Client: The target is a RusA family endodeoxyribonuclease: MSYSLKLELKNNPVPYKRTTQRAKFVCKDYLKYLDFKKLLQIEFRKQNGISPNQAFDSKKQYEFSLKIGFNNKKHGDADNIVKAVLDALFENDKNVLKGKYEIVAFKKAFLDLEISQYDFKEGLSYEQ

The starting antibody Fv, numbered sequentially along each chain, is: VH: EVQLVESGGGLVQPGGSLRLSCAASGFTISNSIIHWVRQAPGKGLEWVARINVGSGITNYADSVKGRFTISADTSKNTAYLQMNSLRAEDTAVYYCARDRSDKSPDGLGYWGQGTLVTVSS VL: DIQMTQSPSSLSASVGDRVTITCRASQDIEKYLAWYQQKPGKAPKLLIYSADSLQSGVPSRFSGSGSGTDFTLTISSLQPEDFATYYCQQHYNAPYTFGQGTKVEIK

Folding the sequences together gives this model.
Amino acid sequence: MSYSLKLELKNNPVPYKRTTQRAKFVCKDYLKYLDFKKLLQIEFRKQNGISPNQAFDSKKQYEFSLKIGFNNKKHGDADNIVKAVLDALFENDKNVLKGKYEIVAFKKAFLDLEISQYDFKEGLSYEQ
Amino acid sequence: EVQLVESGGGLVQPGGSLRLSCAASGFTISNSIIHWVRQAPGKGLEWVARINVGSGITNYADSVKGRFTISADTSKNTAYLQMNSLRAEDTAVYYCARDRSDKSPDGLGYWGQGTLVTVSS
Amino acid sequence: DIQMTQSPSSLSASVGDRVTITCRASQDIEKYLAWYQQKPGKAPKLLIYSADSLQSGVPSRFSGSGSGTDFTLTISSLQPEDFATYYCQQHYNAPYTFGQGTKVEIK
């Protein structure tokens, strides 16, 4: 079972932002991140027919492959972009046990994501 | 003008098969999301299936999963519903429909006239 | 699956009346709710999308409101051509379930 998310973007993917309760309402960078997070959730639902919380079970484990494109040099670090994508799709990213990402373009902003269920090996199951 | 025309309905025995067609005109289905919705006589609307034609991703109602297959042929600008192992409760008018917008699929803006499927001994 | 519960199942109203139909979702569907009108022997017609947005060509006496789980369709001044059955549908998660319908009779 797998899901995908393919986005062509006008602007570079937005990196993850962690913030305080107050900054949720006044910090421009945090609001920009929230808008990007919402875009990811909307496009996931459009492309797959279901929302991320329907697609991903909190009791199962997942792996991902993410290709990232940037359209200029003013971009966030790729690992923070990975964090932003996972934060948008998973309630708890502890369910993501394996993943790879790569930057594949510097002339076009996009994301190309594949997510699939990760097969357990003995001793990798978590109790919640 | 966007138009959807269903065909292929008729009388079929339980356990039988039938293929419905949804011919589209006024737009190209290759970037559209096409749905099937049915209505049993005197009853309400029931969503059946959708296809994201561009990606090939499909979703089905539980009542038809494993028995019905939605597909599209972009060269004929037509979507299909293959119905197998038909049951009496599948008797309905079947509509094809398209989302209002391919950018924001938030309502079925275009509907065909419907085609009647009757499953009876 | 998300269940959609409409009320009332039917109502009678006079021309000029304000009519309100409600729809409740079994879980939070944000604003991914549409309203349809269906007349006997005809295909449904989209009235409202995204809970509160009026579809092109629909008279302004129709309006929608709500978000989350509770939604309302309002007809501000009922007209003779508004005799029909009305359905809500959620577009949040497949299967994209409909409410059971509300029949509006003009009397």

Consultant: All structures and binding effects here come from computation, not measurement.

Client: Does VL Y96W weaken or strengthen the binder's grip?

Consultant: It greatly weakens the predicted grip. VL Y96, in CDR-L3, rests against target loop residue G49 and hydrogen-bonds to its backbone. The mutant cannot be placed reliably on the target; tryptophan may be too bulky for so close an approach.

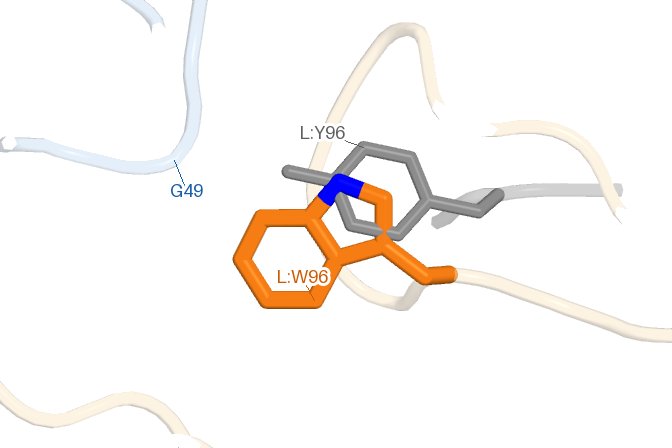
VL Y96W, with the old side chain gray, the new one orange and target G49 blue. Throughout, dashed lines are the polar contacts of just the one model drawn; a bond that most other predictions lack is treated as absent in the text.

Client: Does VL N93T leave affinity intact?

Consultant: Predicted affinity actually increases, so the mutation is carried forward. In CDR-L3, threonine keeps the hydrogen bond to the target's S51 backbone and the contact with Q54, but gives up the S51 side-chain bond and I50 contact. The benefit may lie elsewhere: VH N52, VH P105 and VL Q27 gain hydrogen bonds to target K46, R45 and Q54, respectively.

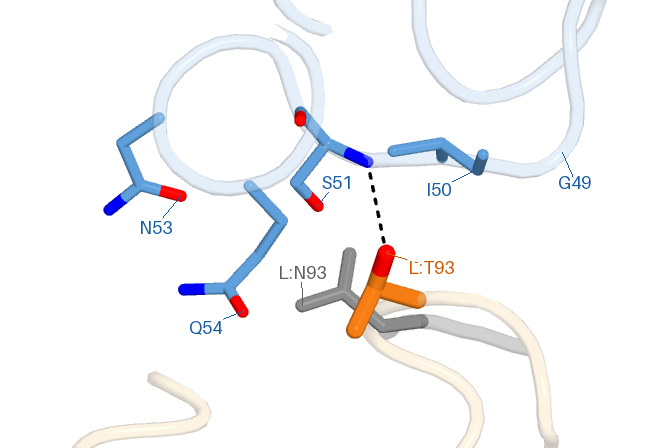
VL N93T beside target I50, S51 and Q54.

Client: Is VL Y92H tolerated without loss of affinity?

Consultant: No, predicted affinity falls below that of the best design so far. This CDR-L3 tyrosine lies against target S51 and hydrogen-bonds to target N53. Histidine adds hydrogen bonds to S51 but no longer reaches N53, suggesting that the larger ring covers this surface better.

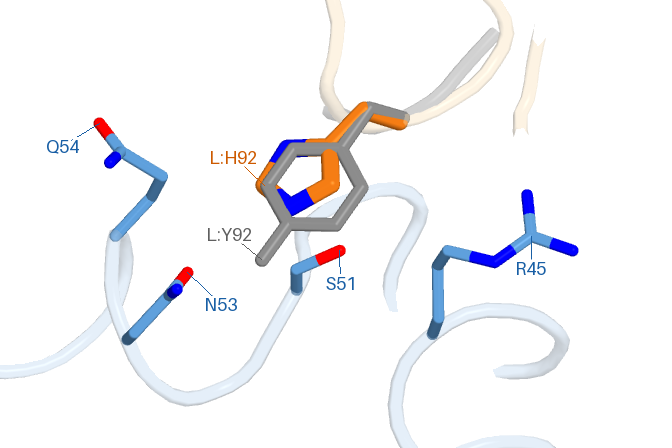
VL Y92H beside target S51 and N53.

Client: How would you characterise the impact of VL Y96W on the bound state, now that VL T93 is present?

Consultant: The modelled bound state is strongly destabilised. Tyrosine still packs and hydrogen-bonds at target G49, while the tryptophan mutant again has no dependable binding arrangement.

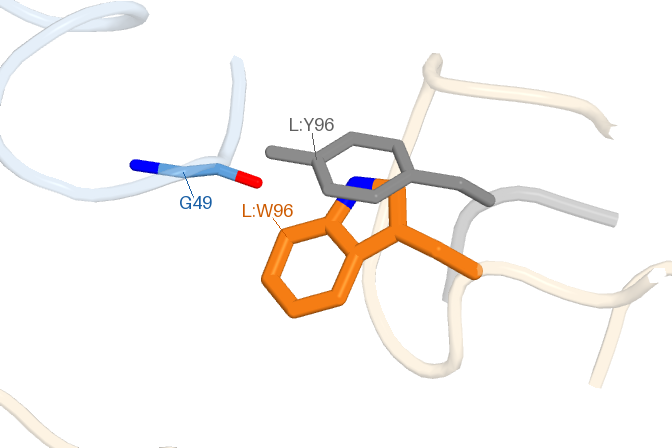
VL Y96W beside target G49.

Client: Does VL Y96K weaken or strengthen the grip?

Consultant: It is predicted to weaken it. Lysine loses tyrosine's contacts with target G49 and brings a positive charge near target R45, probably causing repulsion. VH R50 now touches G49, apparently without compensating.

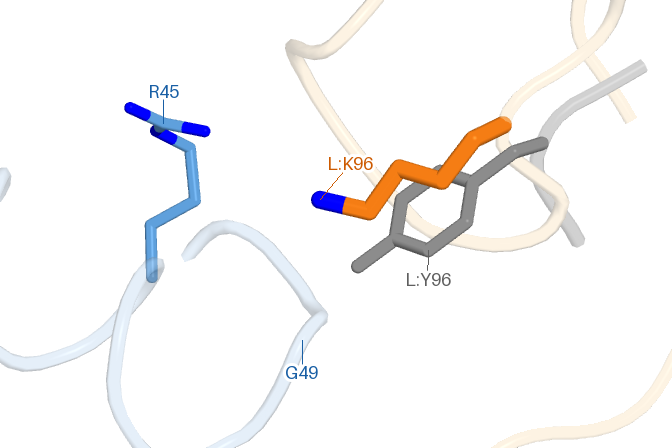
VL Y96K beside target R45 and G49.

Client: Does VL H91N leave affinity intact?

Consultant: Computed affinity rises, and this mutant becomes the best design so far. Both residues hydrogen-bond through their CDR-L3 backbone to R45 on the target helix. Neighbouring VL Y92 now does so too, perhaps because the smaller asparagine lets the loop settle around the arginine.

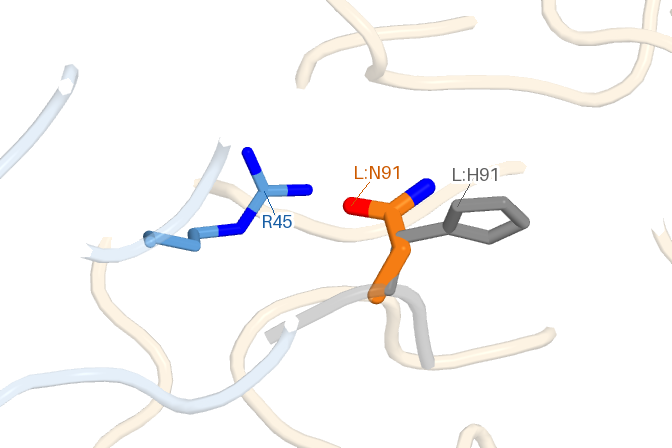
VL H91N beside target R45.

Client: Is VH S32A tolerated without loss of affinity?

Consultant: Yes, with predicted affinity essentially unchanged. Neither serine nor alanine makes lasting contact with the target from this CDR-H1 position, so the hydroxyl seems dispensable. With nothing gained, serine stays.

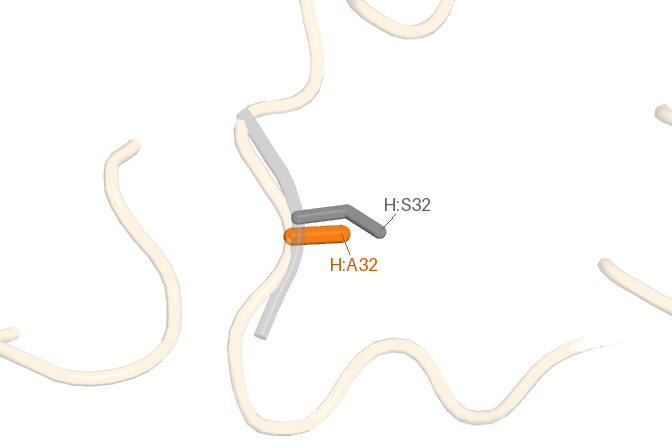
VH S32A, with no target residue near enough to draw.

Client: How does VH N59S affect the bound state?

Consultant: It is predicted to destabilise it severely. VH N59, in CDR-H2, hydrogen-bonds to the backbone of target N48. Serine may be too short to reach, though the mutant's placement is too uncertain to confirm that.

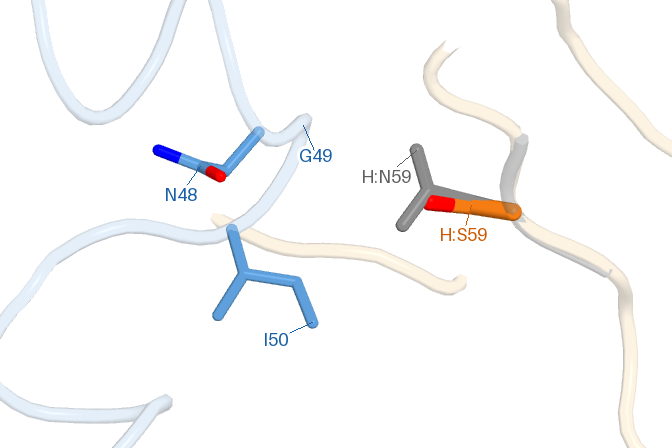
VH N59S laid onto the earlier design's pose, beside target N48, G49 and I50.

Client: Does VH S55N loosen or tighten the grip?

Consultant: It tightens the modelled grip, and the mutation is kept. Serine at this CDR-H2 position only grazes target Q47, whereas asparagine hydrogen-bonds to its backbone. The longer side chain plausibly brings its amide within reach of the helix's end.

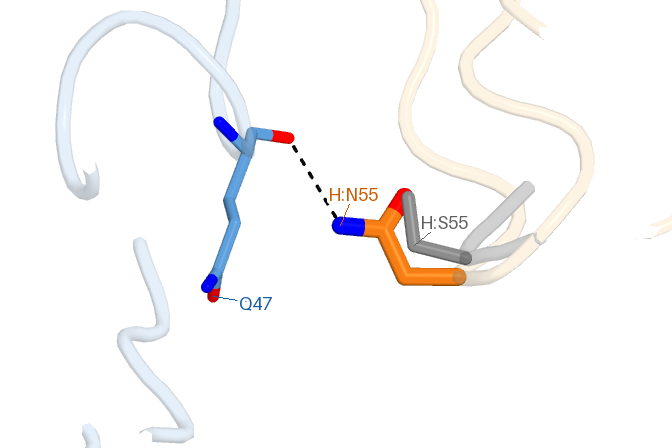
VH S55N beside target Q47.

Client: Does VL Y32I leave affinity intact?

Consultant: No, predicted affinity drops sharply. The CDR-L1 tyrosine lies against target R45, while isoleucine contacts target K46 instead. VH P105, VL N91 and VL Y92 all lose their backbone hydrogen bonds to R45. The flat aromatic ring probably holds the arginine in position for those partners, which a branched side chain would do poorly.

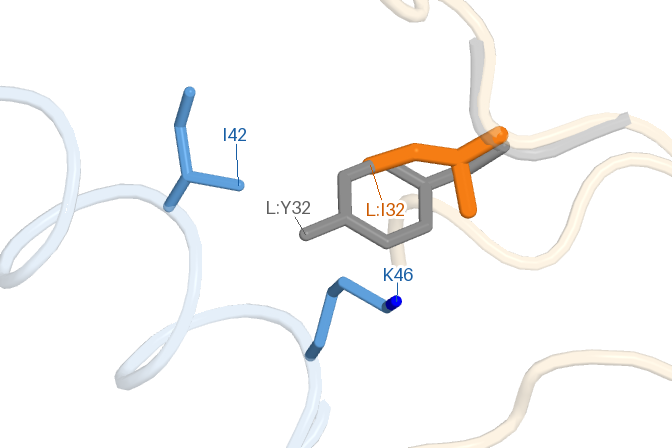
VL Y32I beside target I42 and K46, with the old binder laid onto the new pose.

Client: Is VH I33Q tolerated?

Consultant: Yes, expected affinity stays about level. The CDR-H1 isoleucine only brushes target K46, while glutamine hydrogen-bonds to its backbone. The cost of stripping water from a flexible polar side chain may cancel that gain. Isoleucine stays.

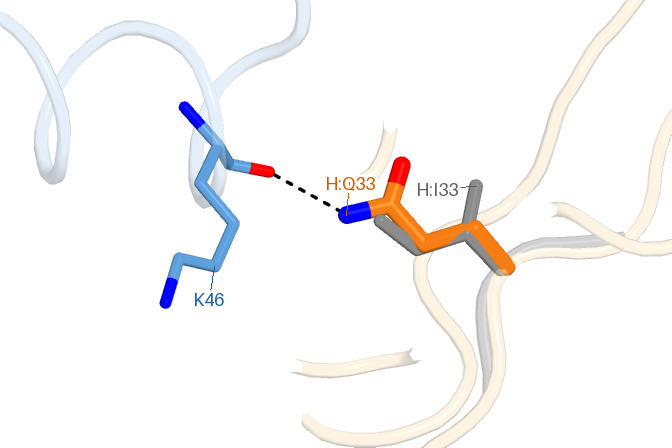
VH I33Q beside target K46.

Client: What does VL Y92F do to the bound state?

Consultant: Its computed stability is essentially unaltered. Phenylalanine keeps the backbone hydrogen bonds to target R45 and S51 and still rests on S51. Packing replaces the hydrogen bond to target N53, suggesting that the six-membered ring matters more than its hydroxyl. Tyrosine is retained.

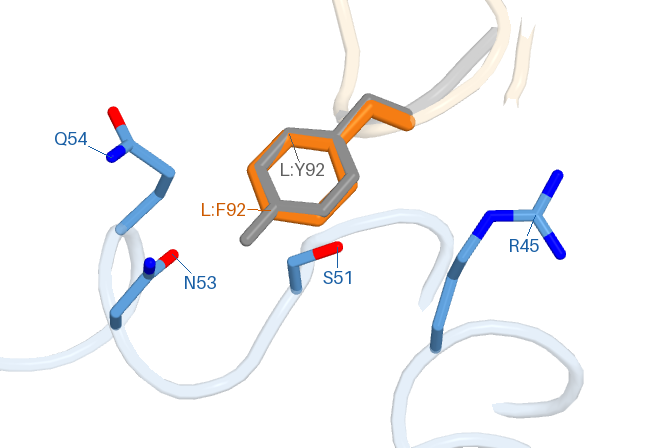
VL Y92F beside target R45, S51 and N53.

Client: Does VL T93E weaken or strengthen the grip?

Consultant: The predicted grip is far weaker. In the best design so far, threonine nestles against target I50 and Q54 and bonds to the S51 backbone. Glutamate hydrogen-bonds to target S51 and Q54, but leaves I50 and contacts R45. VH P105 and VL N91 lose their bonds to R45, and VL E30 loses its salt bridge with target K38. The longer, charged side chain may disturb the arginine's seating.

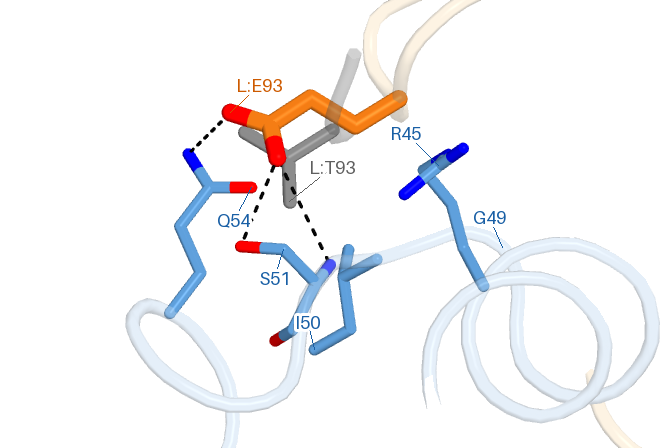
VL T93E beside target R45, I50, S51 and Q54.

Client: Does VL Y32D leave affinity intact?

Consultant: No, modelled affinity drops. Aspartate trades tyrosine's packing against target R45 for a salt bridge with it. Meanwhile, VH P105 and VL N91 lose their backbone bonds to R45, as does VH D102 to target K46. Charge pairing seems a poor substitute for the ring's support.

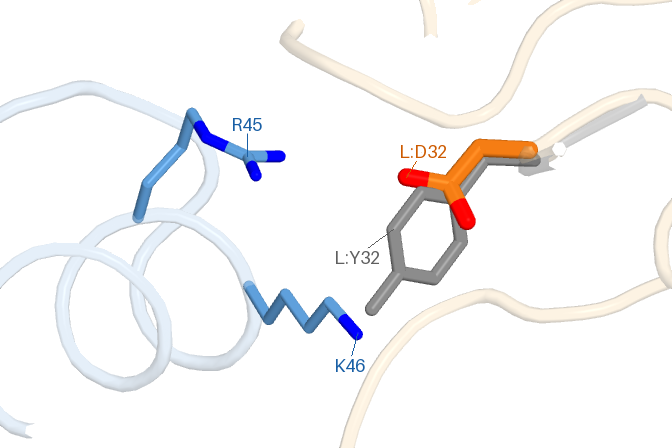
VL Y32D beside target R45 and K46, with the old binder laid onto the new pose.

Client: Is VH D102Y tolerated without loss of affinity?

Consultant: Yes, predicted affinity is about the same. The CDR-H3 aspartate hydrogen-bonds through its backbone to target K46, whereas tyrosine leans against that lysine. VH N52 also loses its bond to the target's Q47 backbone. The new packing may offset these losses, but the mutation is not adopted.

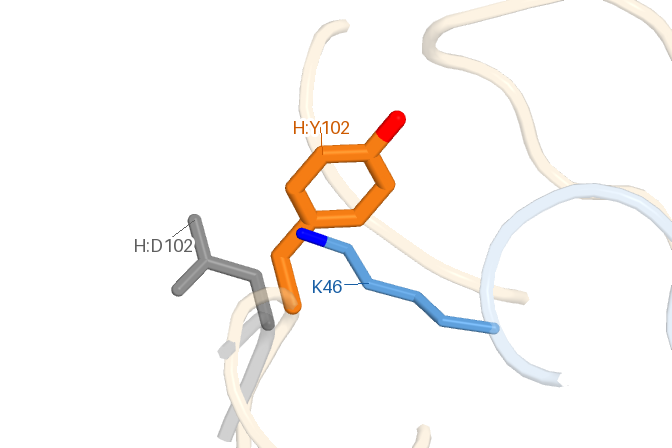
VH D102Y beside target K46.

Client: Which design is best overall?

Consultant: VH S55N + VL H91N + VL N93T, predicted to bind far better than the starting design: VH: EVQLVESGGGLVQPGGSLRLSCAASGFTISNSIIHWVRQAPGKGLEWVARINVGNGITNYADSVKGRFTISADTSKNTAYLQMNSLRAEDTAVYYCARDRSDKSPDGLGYWGQGTLVTVSS VL: DIQMTQSPSSLSASVGDRVTITCRASQDIEKYLAWYQQKPGKAPKLLIYSADSLQSGVPSRFSGSGSGTDFTLTISSLQPEDFATYYCQQNYTAPYTFGQGTKVEIK

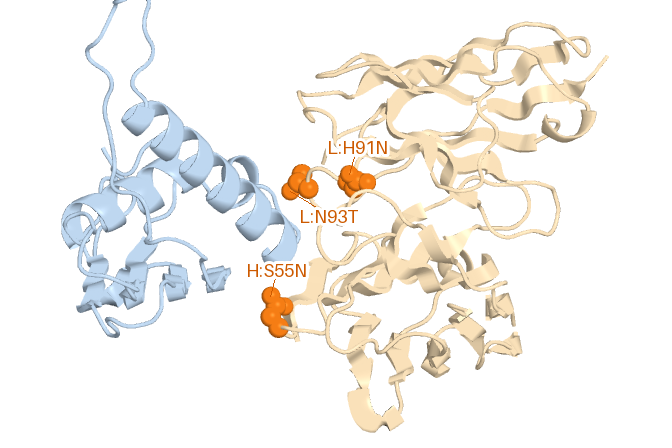
The final complex, with the target pale blue, the binder pale orange and the mutated side chains as orange spheres.

Client: What does this target want from a binder?

Consultant: The predictions favor hydrogen bonds to the target's backbone where its helix ends and turns into a loop. VH R50 bonds to target K46, the amides of VH N52 and N55 to Q47, and VH N59 to N48, against which VH I57 packs. VL Y96 and the VL A94 backbone hold target G49.

They also favor cradling target R45 with an aromatic ring at VL 32 and the backbones of VH P105, VL N91 and VL Y92. Asparagine suits VL 91, tyrosine or phenylalanine suits VL 92, and compact, neutral threonine suits VL 93, while acidic VL E30 pairs with target K38.

They argue against tryptophan or lysine at VL 96, histidine at VL 92, glutamate at VL 93, serine at VH 59 and removing the ring at VL 32. VH 32, 33 and 102 tolerate the mutations tried. A new hydrogen bond or salt bridge does not by itself promise better predicted binding, especially if the network around target R45 is lost.